The target is Gp42, a protein from Mycobacterium avium, and the sequence shown may be just one domain of it. The site in question combines a helical stretch near the N-terminus with loops and short helical segments farther along the chain.

Target sequence: MCRPTLCWNADNVAMLMEFRDIRNRAALAKAINWPRTTVYRSFNEDWSGRVRMEVLVAMSVTFDVPIGWLVLDPQER

Starting antibody Fv: VH: EVQLVESGGGLVQPGGSLRLSCAASGFTLSSYVMHWVRQAPGKGLEWVASIYVKDGSTSYADSVKGRFTISADTSKNTAYLQMNSLRAEDTAVYYCARLEPIESPRGTPFFLLLYWGQGTLVTVSS VL: DIQMTQSPSSLSASVGDRVTITCRASQSIYNFLAWYQQKPGKAPKLLIYSASTLLSGVPSRFSGSRSGTDFTLTISSLQPEDFATYYCQQYFNLFRLTFGQGTKVEIK

VH and VL are each numbered sequentially, and residues without a chain label belong to the target. Every structure, gain, loss and tie described here is computed, not measured. Each mutant is made from the baseline, the best design so far, and compared with it. The first baseline is the starting Fv, which has no reliably modelled position on the target.

Problem: Suppose we change VH tyrosine 52 to aspartate in CDR-H2, with VL phenylalanine 92 to leucine and VL phenylalanine 95 to tyrosine in CDR-L3. What happens to binding?

Solution: It is predicted to weaken. The mutant removes two aromatic rings and adds a negative charge, but its placement is as uncertain as the baseline's, so contacts cannot explain the loss.

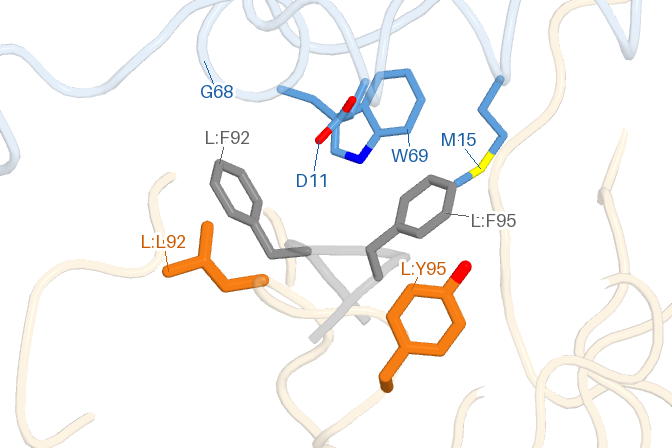
VL phenylalanine 92 to leucine and phenylalanine 95 to tyrosine near Asp11, Met15 and Trp69, with old side chains gray, new ones orange and target residues blue. Only one of the repeated predictions is pictured each time, with dashes for its possible hydrogen bonds; the text goes by what most predictions agree on, which may be fewer bonds.

Problem: Is VH glutamate 103 to tryptophan in CDR-H3, with VL tyrosine 30 to asparagine in CDR-L1, an improvement or a regression?

Solution: A predicted regression. One loop trades a charge for a large ring while the other loses a ring. With no dependable pose, neither replacement can be singled out.

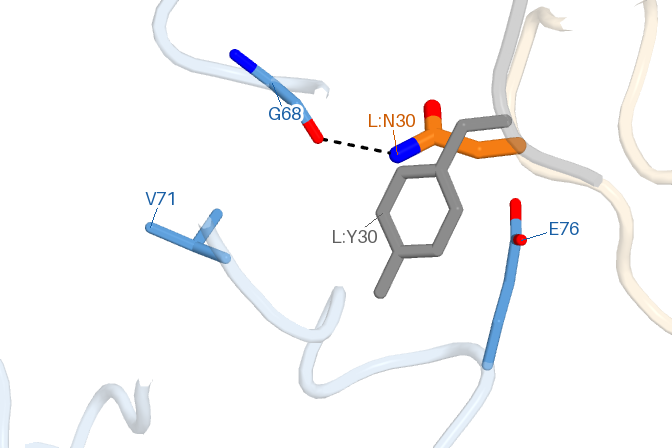
VL tyrosine 30 to asparagine near Gly68, Val71 and Glu76, with the old binder laid onto the new pose.

Problem: Do VH glutamate 103 to tyrosine, VH threonine 108 to valine and VL leucine 94 to asparagine improve on the baseline?

Solution: No, the prediction is a step backward. CDR-H3 loses a charge and a hydroxyl at position 108, and CDR-L3 becomes more polar. The binding geometry remains unresolved.

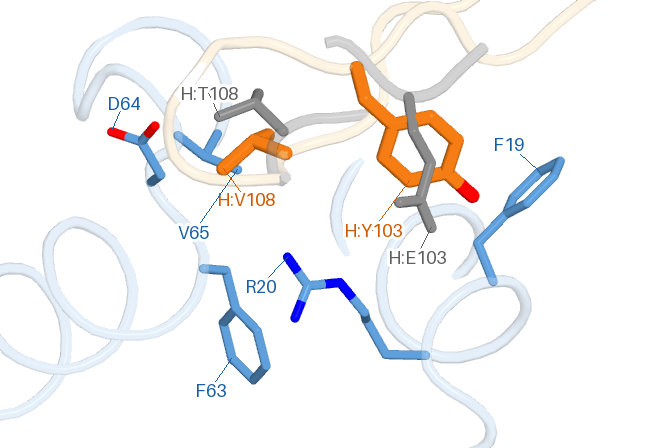
VH glutamate 103 to tyrosine and threonine 108 to valine near Phe19, Arg20 and Asp64.

Problem: Where does VH lysine 54 to arginine, with VL phenylalanine 92 to tyrosine, belong: stronger binder, weaker binder or no change?

Solution: Weaker binder, by prediction. Both replacements are conservative, keeping a positive charge in CDR-H2 and a ring in CDR-L3, and no trustworthy contacts account for the decline.

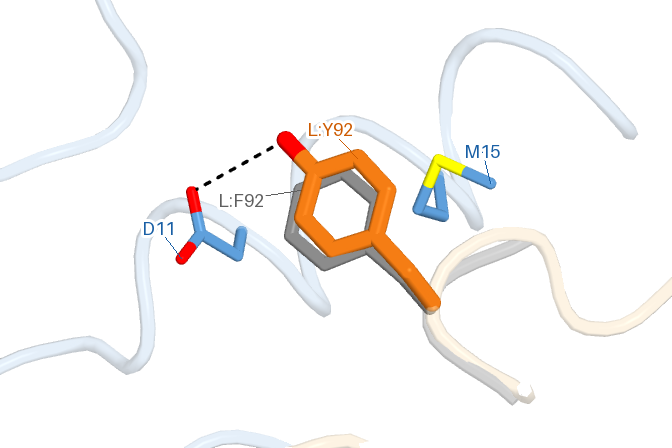
VL phenylalanine 92 to tyrosine near Asp11 and Met15, with the old binder laid onto the new pose.

Problem: What if we change only VL phenylalanine 95 to isoleucine?

Solution: Binding would probably weaken. This CDR-L3 position stays hydrophobic, so the ring's size or flatness may matter, though the pose is too uncertain to show how.

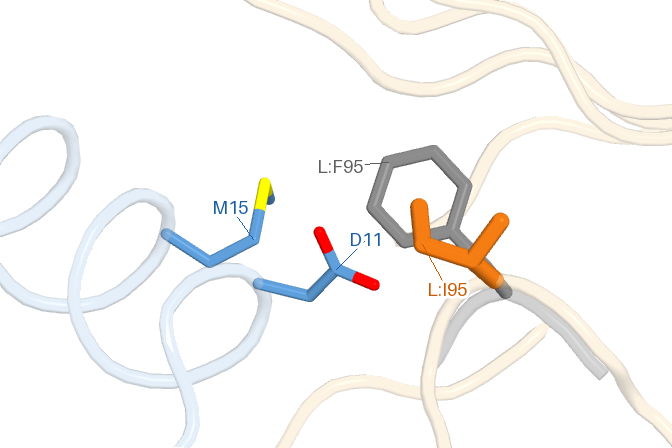
VL phenylalanine 95 to isoleucine near Asp11 and Met15.

Problem: Is VH proline 109 to leucine a gain or a loss?

Solution: A computed loss. Proline restricts the backbone and may help shape CDR-H3, but that is an inference without a settled pose behind it.

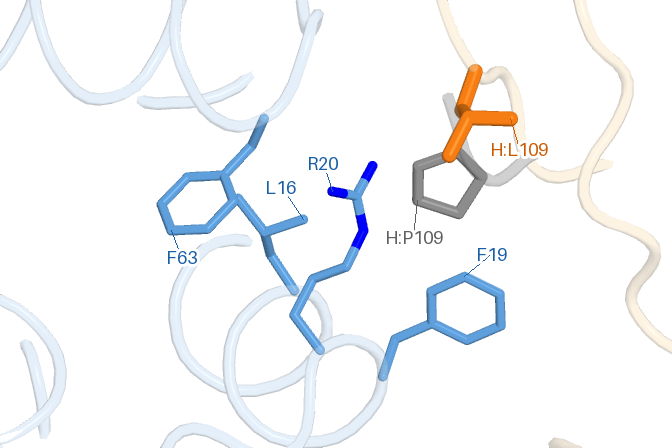
VH proline 109 to leucine near Leu16, Phe19 and Arg20.

Problem: Does the mutant combining VH glycine 107 to serine, VH threonine 108 to glutamine and VL tyrosine 30 to phenylalanine beat the baseline?

Solution: No, it is expected to bind less well. Neighboring CDR-H3 residues grow and CDR-L1 loses a hydroxyl. The Fv still lacks a credible placement, leaving the cause open.

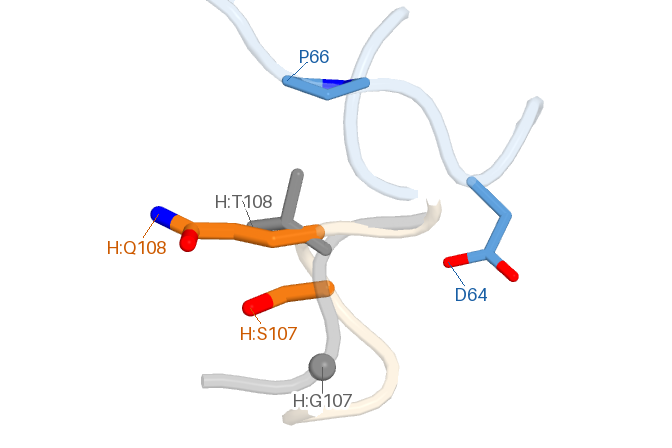
VH glycine 107 to serine and threonine 108 to glutamine near Asp64 and Pro66, with the old binder laid onto the new pose.

Problem: How should we classify VH aspartate 55 to arginine: stronger, weaker or unchanged?

Solution: Stronger, in the prediction, and the Fv now takes a defined pose. From CDR-H2, VH Arg55 forms a salt bridge with Asp11, hydrogen-bonds to the backbone of Asp46 and lies against Ala10 and Ala14. An aspartate would probably be repelled by this acidic patch, whereas arginine offers reach and the opposite charge. This mutant becomes the baseline.

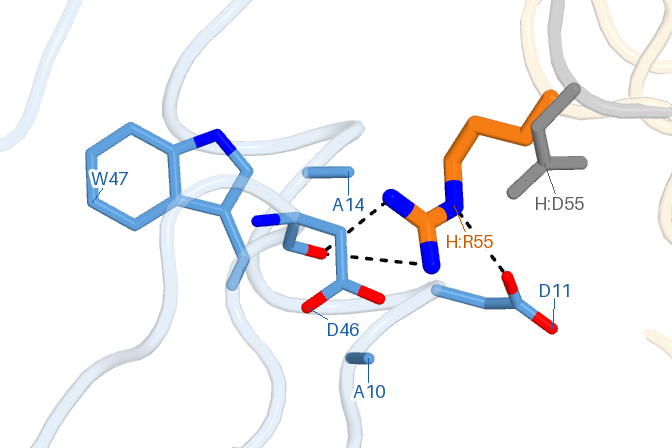
VH aspartate 55 to arginine near Ala10, Asp11, Ala14 and Asp46, with the old binder laid onto the new pose.

Problem: Suppose we introduce VH tyrosine 52 to tryptophan. How does binding respond?

Solution: Probably with little change. The tyrosine rests on Ala14 and Met15, and the larger ring also reaches Glu18. VH Pro109 gains contact with Arg20, VL Tyr30 meets Gly68, and the VL Phe92 backbone bonds to Asn12. However, VH Arg55 loses its salt bridge to Asp11 and its contact with Ala10 and Ala14. Gains and losses seem to cancel, and the baseline stays.

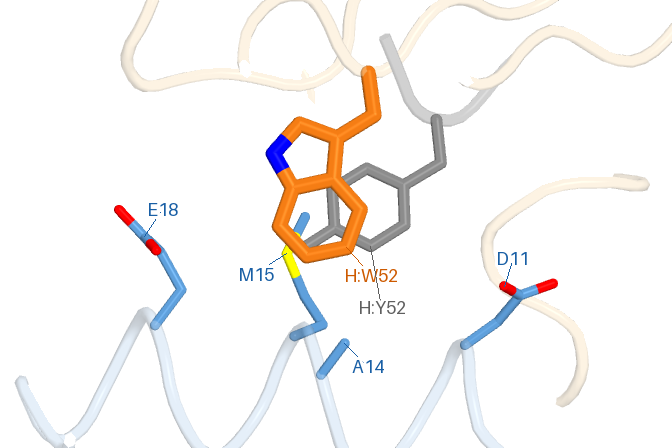
VH tyrosine 52 to tryptophan beside Asp11, Ala14, Met15 and Glu18.

Problem: Is VL phenylalanine 92 to leucine, on its own, an improvement or a regression?

Solution: A modelled regression. The phenylalanine lies against Trp69 and hydrogen-bonds to it through its own backbone, while leucine only grazes Trp69 and Asn12. VH Tyr52 also loses Met15, and VL Tyr30 shifts from Pro66 to Gly68. New contact between VH Thr108 and Val65 does not compensate. A flat ring likely suits Trp69 better than a branched chain.

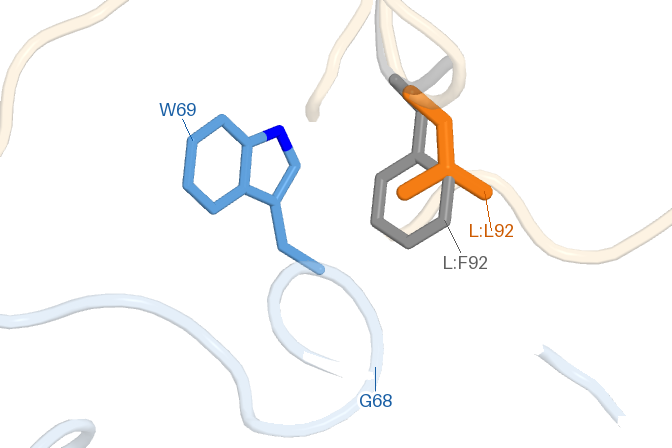
VL phenylalanine 92 to leucine beside Gly68 and Trp69.

Problem: Does VH glycine 107 to valine improve binding?

Solution: No, it is a predicted setback. The glycine's backbone hydrogen bond to Arg20 disappears, and valine merely brushes Asp64, although VL Phe92 picks up Gly68. The loop may need a shape that glycine adopts most easily, which also fits the earlier mutant containing serine here.

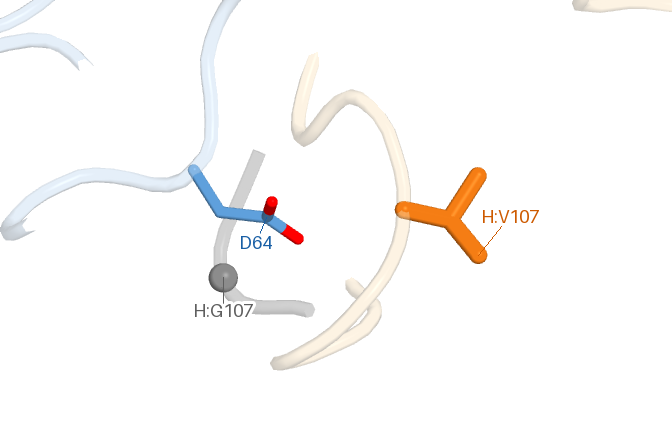
VH glycine 107 to valine near Asp64, with the old binder laid onto the new pose.

Problem: Take VH valine 33 to alanine, VH tyrosine 52 to tryptophan and VH phenylalanine 110 to histidine together. Stronger, weaker or no change?

Solution: Much stronger, as computed. In CDR-H1, alanine gives up most of valine's contact with Met15. VH Trp52 again covers Ala14, Met15 and Glu18, but now VH Arg55 keeps its contacts. VH Lys54 gains Glu18, VL Tyr30 gains Gly68 and the VL Phe92 backbone bonds to Asn12, while VH Ser57 loses its hydrogen bond to Asp11. Neither residue at VH 110 touches the target consistently.

Tryptophan alone was neutral, so its companions matter. Perhaps alanine makes room for the ring, but histidine could also act indirectly. All three replacements enter the baseline.

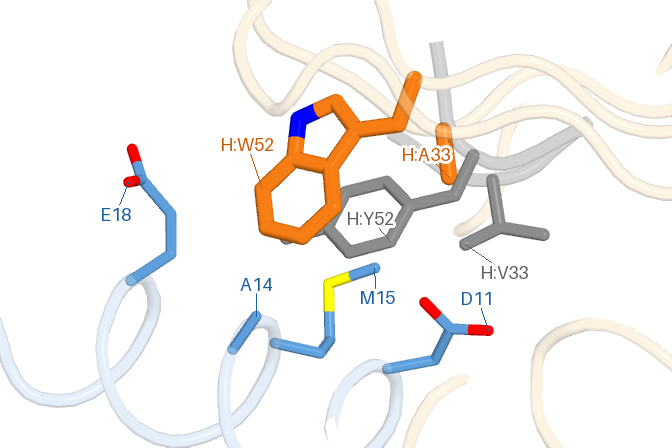
VH tyrosine 52 to tryptophan and valine 33 to alanine beside Ala14, Met15 and Glu18.

Problem: What would VL tyrosine 91 to glutamine do to binding?

Solution: Very little, by prediction. Both side chains only skim Trp69, suggesting a peripheral position in CDR-L3. VH Glu103 gains contact with Phe19, while VL Leu94 loses Trp69 and its backbone bond to Asn12. The baseline is retained.

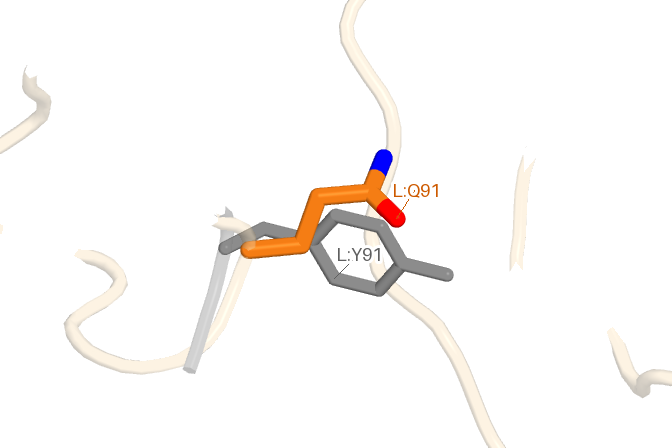
VL tyrosine 91 to glutamine, with no target residue close enough to be drawn.

Problem: Is VH leucine 112 to isoleucine, with VL phenylalanine 32 to tyrosine, an advance or a retreat?

Solution: A predicted advance. In CDR-L1, either ring sits against Pro66 and Trp69, and VH 112 in CDR-H3 makes no lasting target contact before or after. VH Glu103 gains Phe19, but it also did so in the preceding neutral mutant, so the contacts do not really explain the gain. Both replacements join the baseline.

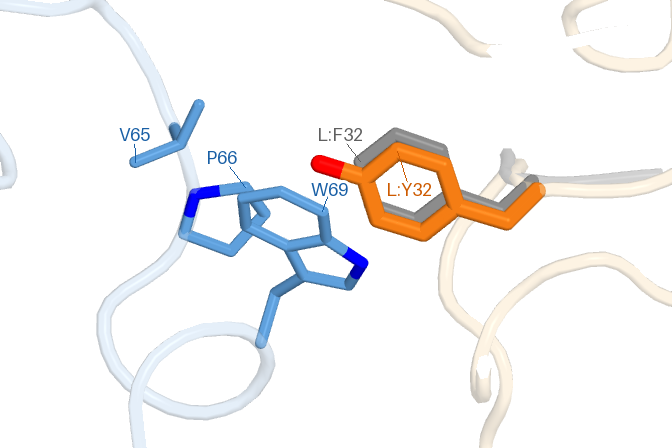
VL phenylalanine 32 to tyrosine beside Val65, Pro66 and Trp69.

Problem: Do VH proline 101 to lysine, VL tyrosine 32 to tryptophan and VL tyrosine 91 to phenylalanine improve on the baseline?

Solution: No, predicted binding falls sharply. The replaced positions keep their partners: VH 101 meets Phe19, VL 32 meets Pro66 and Trp69, and VL 91 skims Trp69. Elsewhere, VH Glu103 loses its salt bridge to Arg20, VH Phe111 loses Phe19 and VL Tyr30 loses Gly68. Removing proline may loosen CDR-H3, or tryptophan may crowd CDR-L1, but this mutant cannot separate the two.

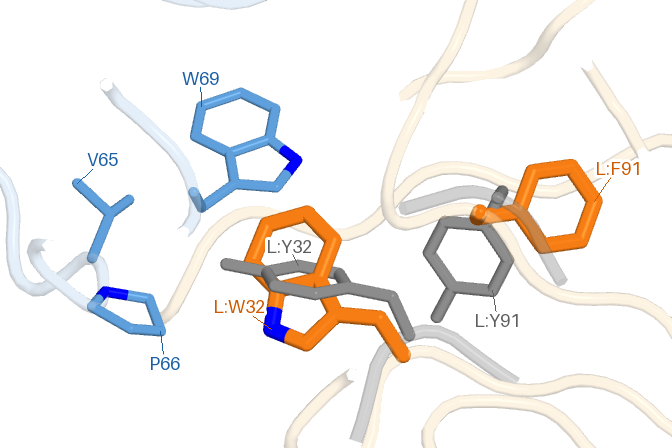
VL tyrosine 32 to tryptophan and tyrosine 91 to phenylalanine, shown with Val65, Pro66 and Trp69.

The best design therefore carries VH Ala33, Trp52, Arg55, His110 and Ile112 with VL Tyr32. Its modelled interface is confident, and it is predicted to bind far better than the start.

Final sequence: VH: EVQLVESGGGLVQPGGSLRLSCAASGFTLSSYAMHWVRQAPGKGLEWVASIWVKRGSTSYADSVKGRFTISADTSKNTAYLQMNSLRAEDTAVYYCARLEPIESPRGTPHFILLYWGQGTLVTVSS VL: DIQMTQSPSSLSASVGDRVTITCRASQSIYNYLAWYQQKPGKAPKLLIYSASTLLSGVPSRFSGSRSGTDFTLTISSLQPEDFATYYCQQYFNLFRLTFGQGTKVEIK

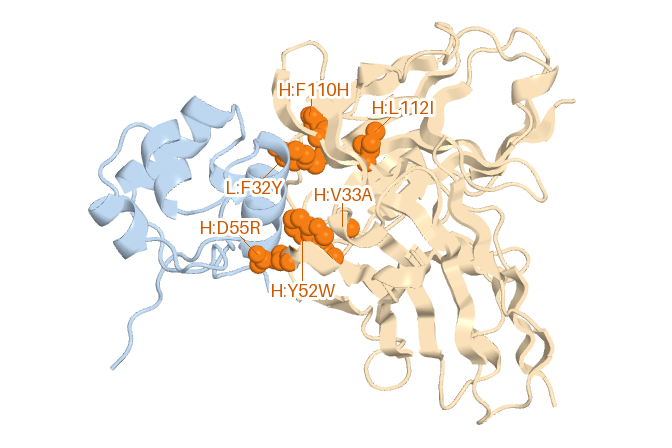
The whole final complex, with the target pale blue, the binder pale orange and side chains that differ from the start as orange spheres.

What does Gp42 want from a binder? The predictions favor charges that complement its helix: VH Arg55 against Asp11, VH Lys54 against Glu18 and VH Glu103 against Arg20. Between these, they favor hydrophobic cover. VH Trp52, Leu99 and Phe111 and VL Leu94 and Phe95 surround Met15, while VH Pro101, Pro109 and Phe111 meet Phe19. The tryptophan pays off only in combination with VH Ala33 and His110.

Around Pro66, Gly68 and Trp69, the models favor aromatic rings at VL 30, 32 and 92. Hydrogen bonds complete the fit, from the VH Gly107 backbone to Arg20, VH Thr108 to Asp64, and the VL Phe92 and Leu94 backbones to Asn12.

The predictions argue against an acid at VH 55, a branched side chain at VH 107 and leucine at VL 92. With less certainty, they also discourage removing the CDR-H3 prolines, VH Glu103 or the ring at VL 95.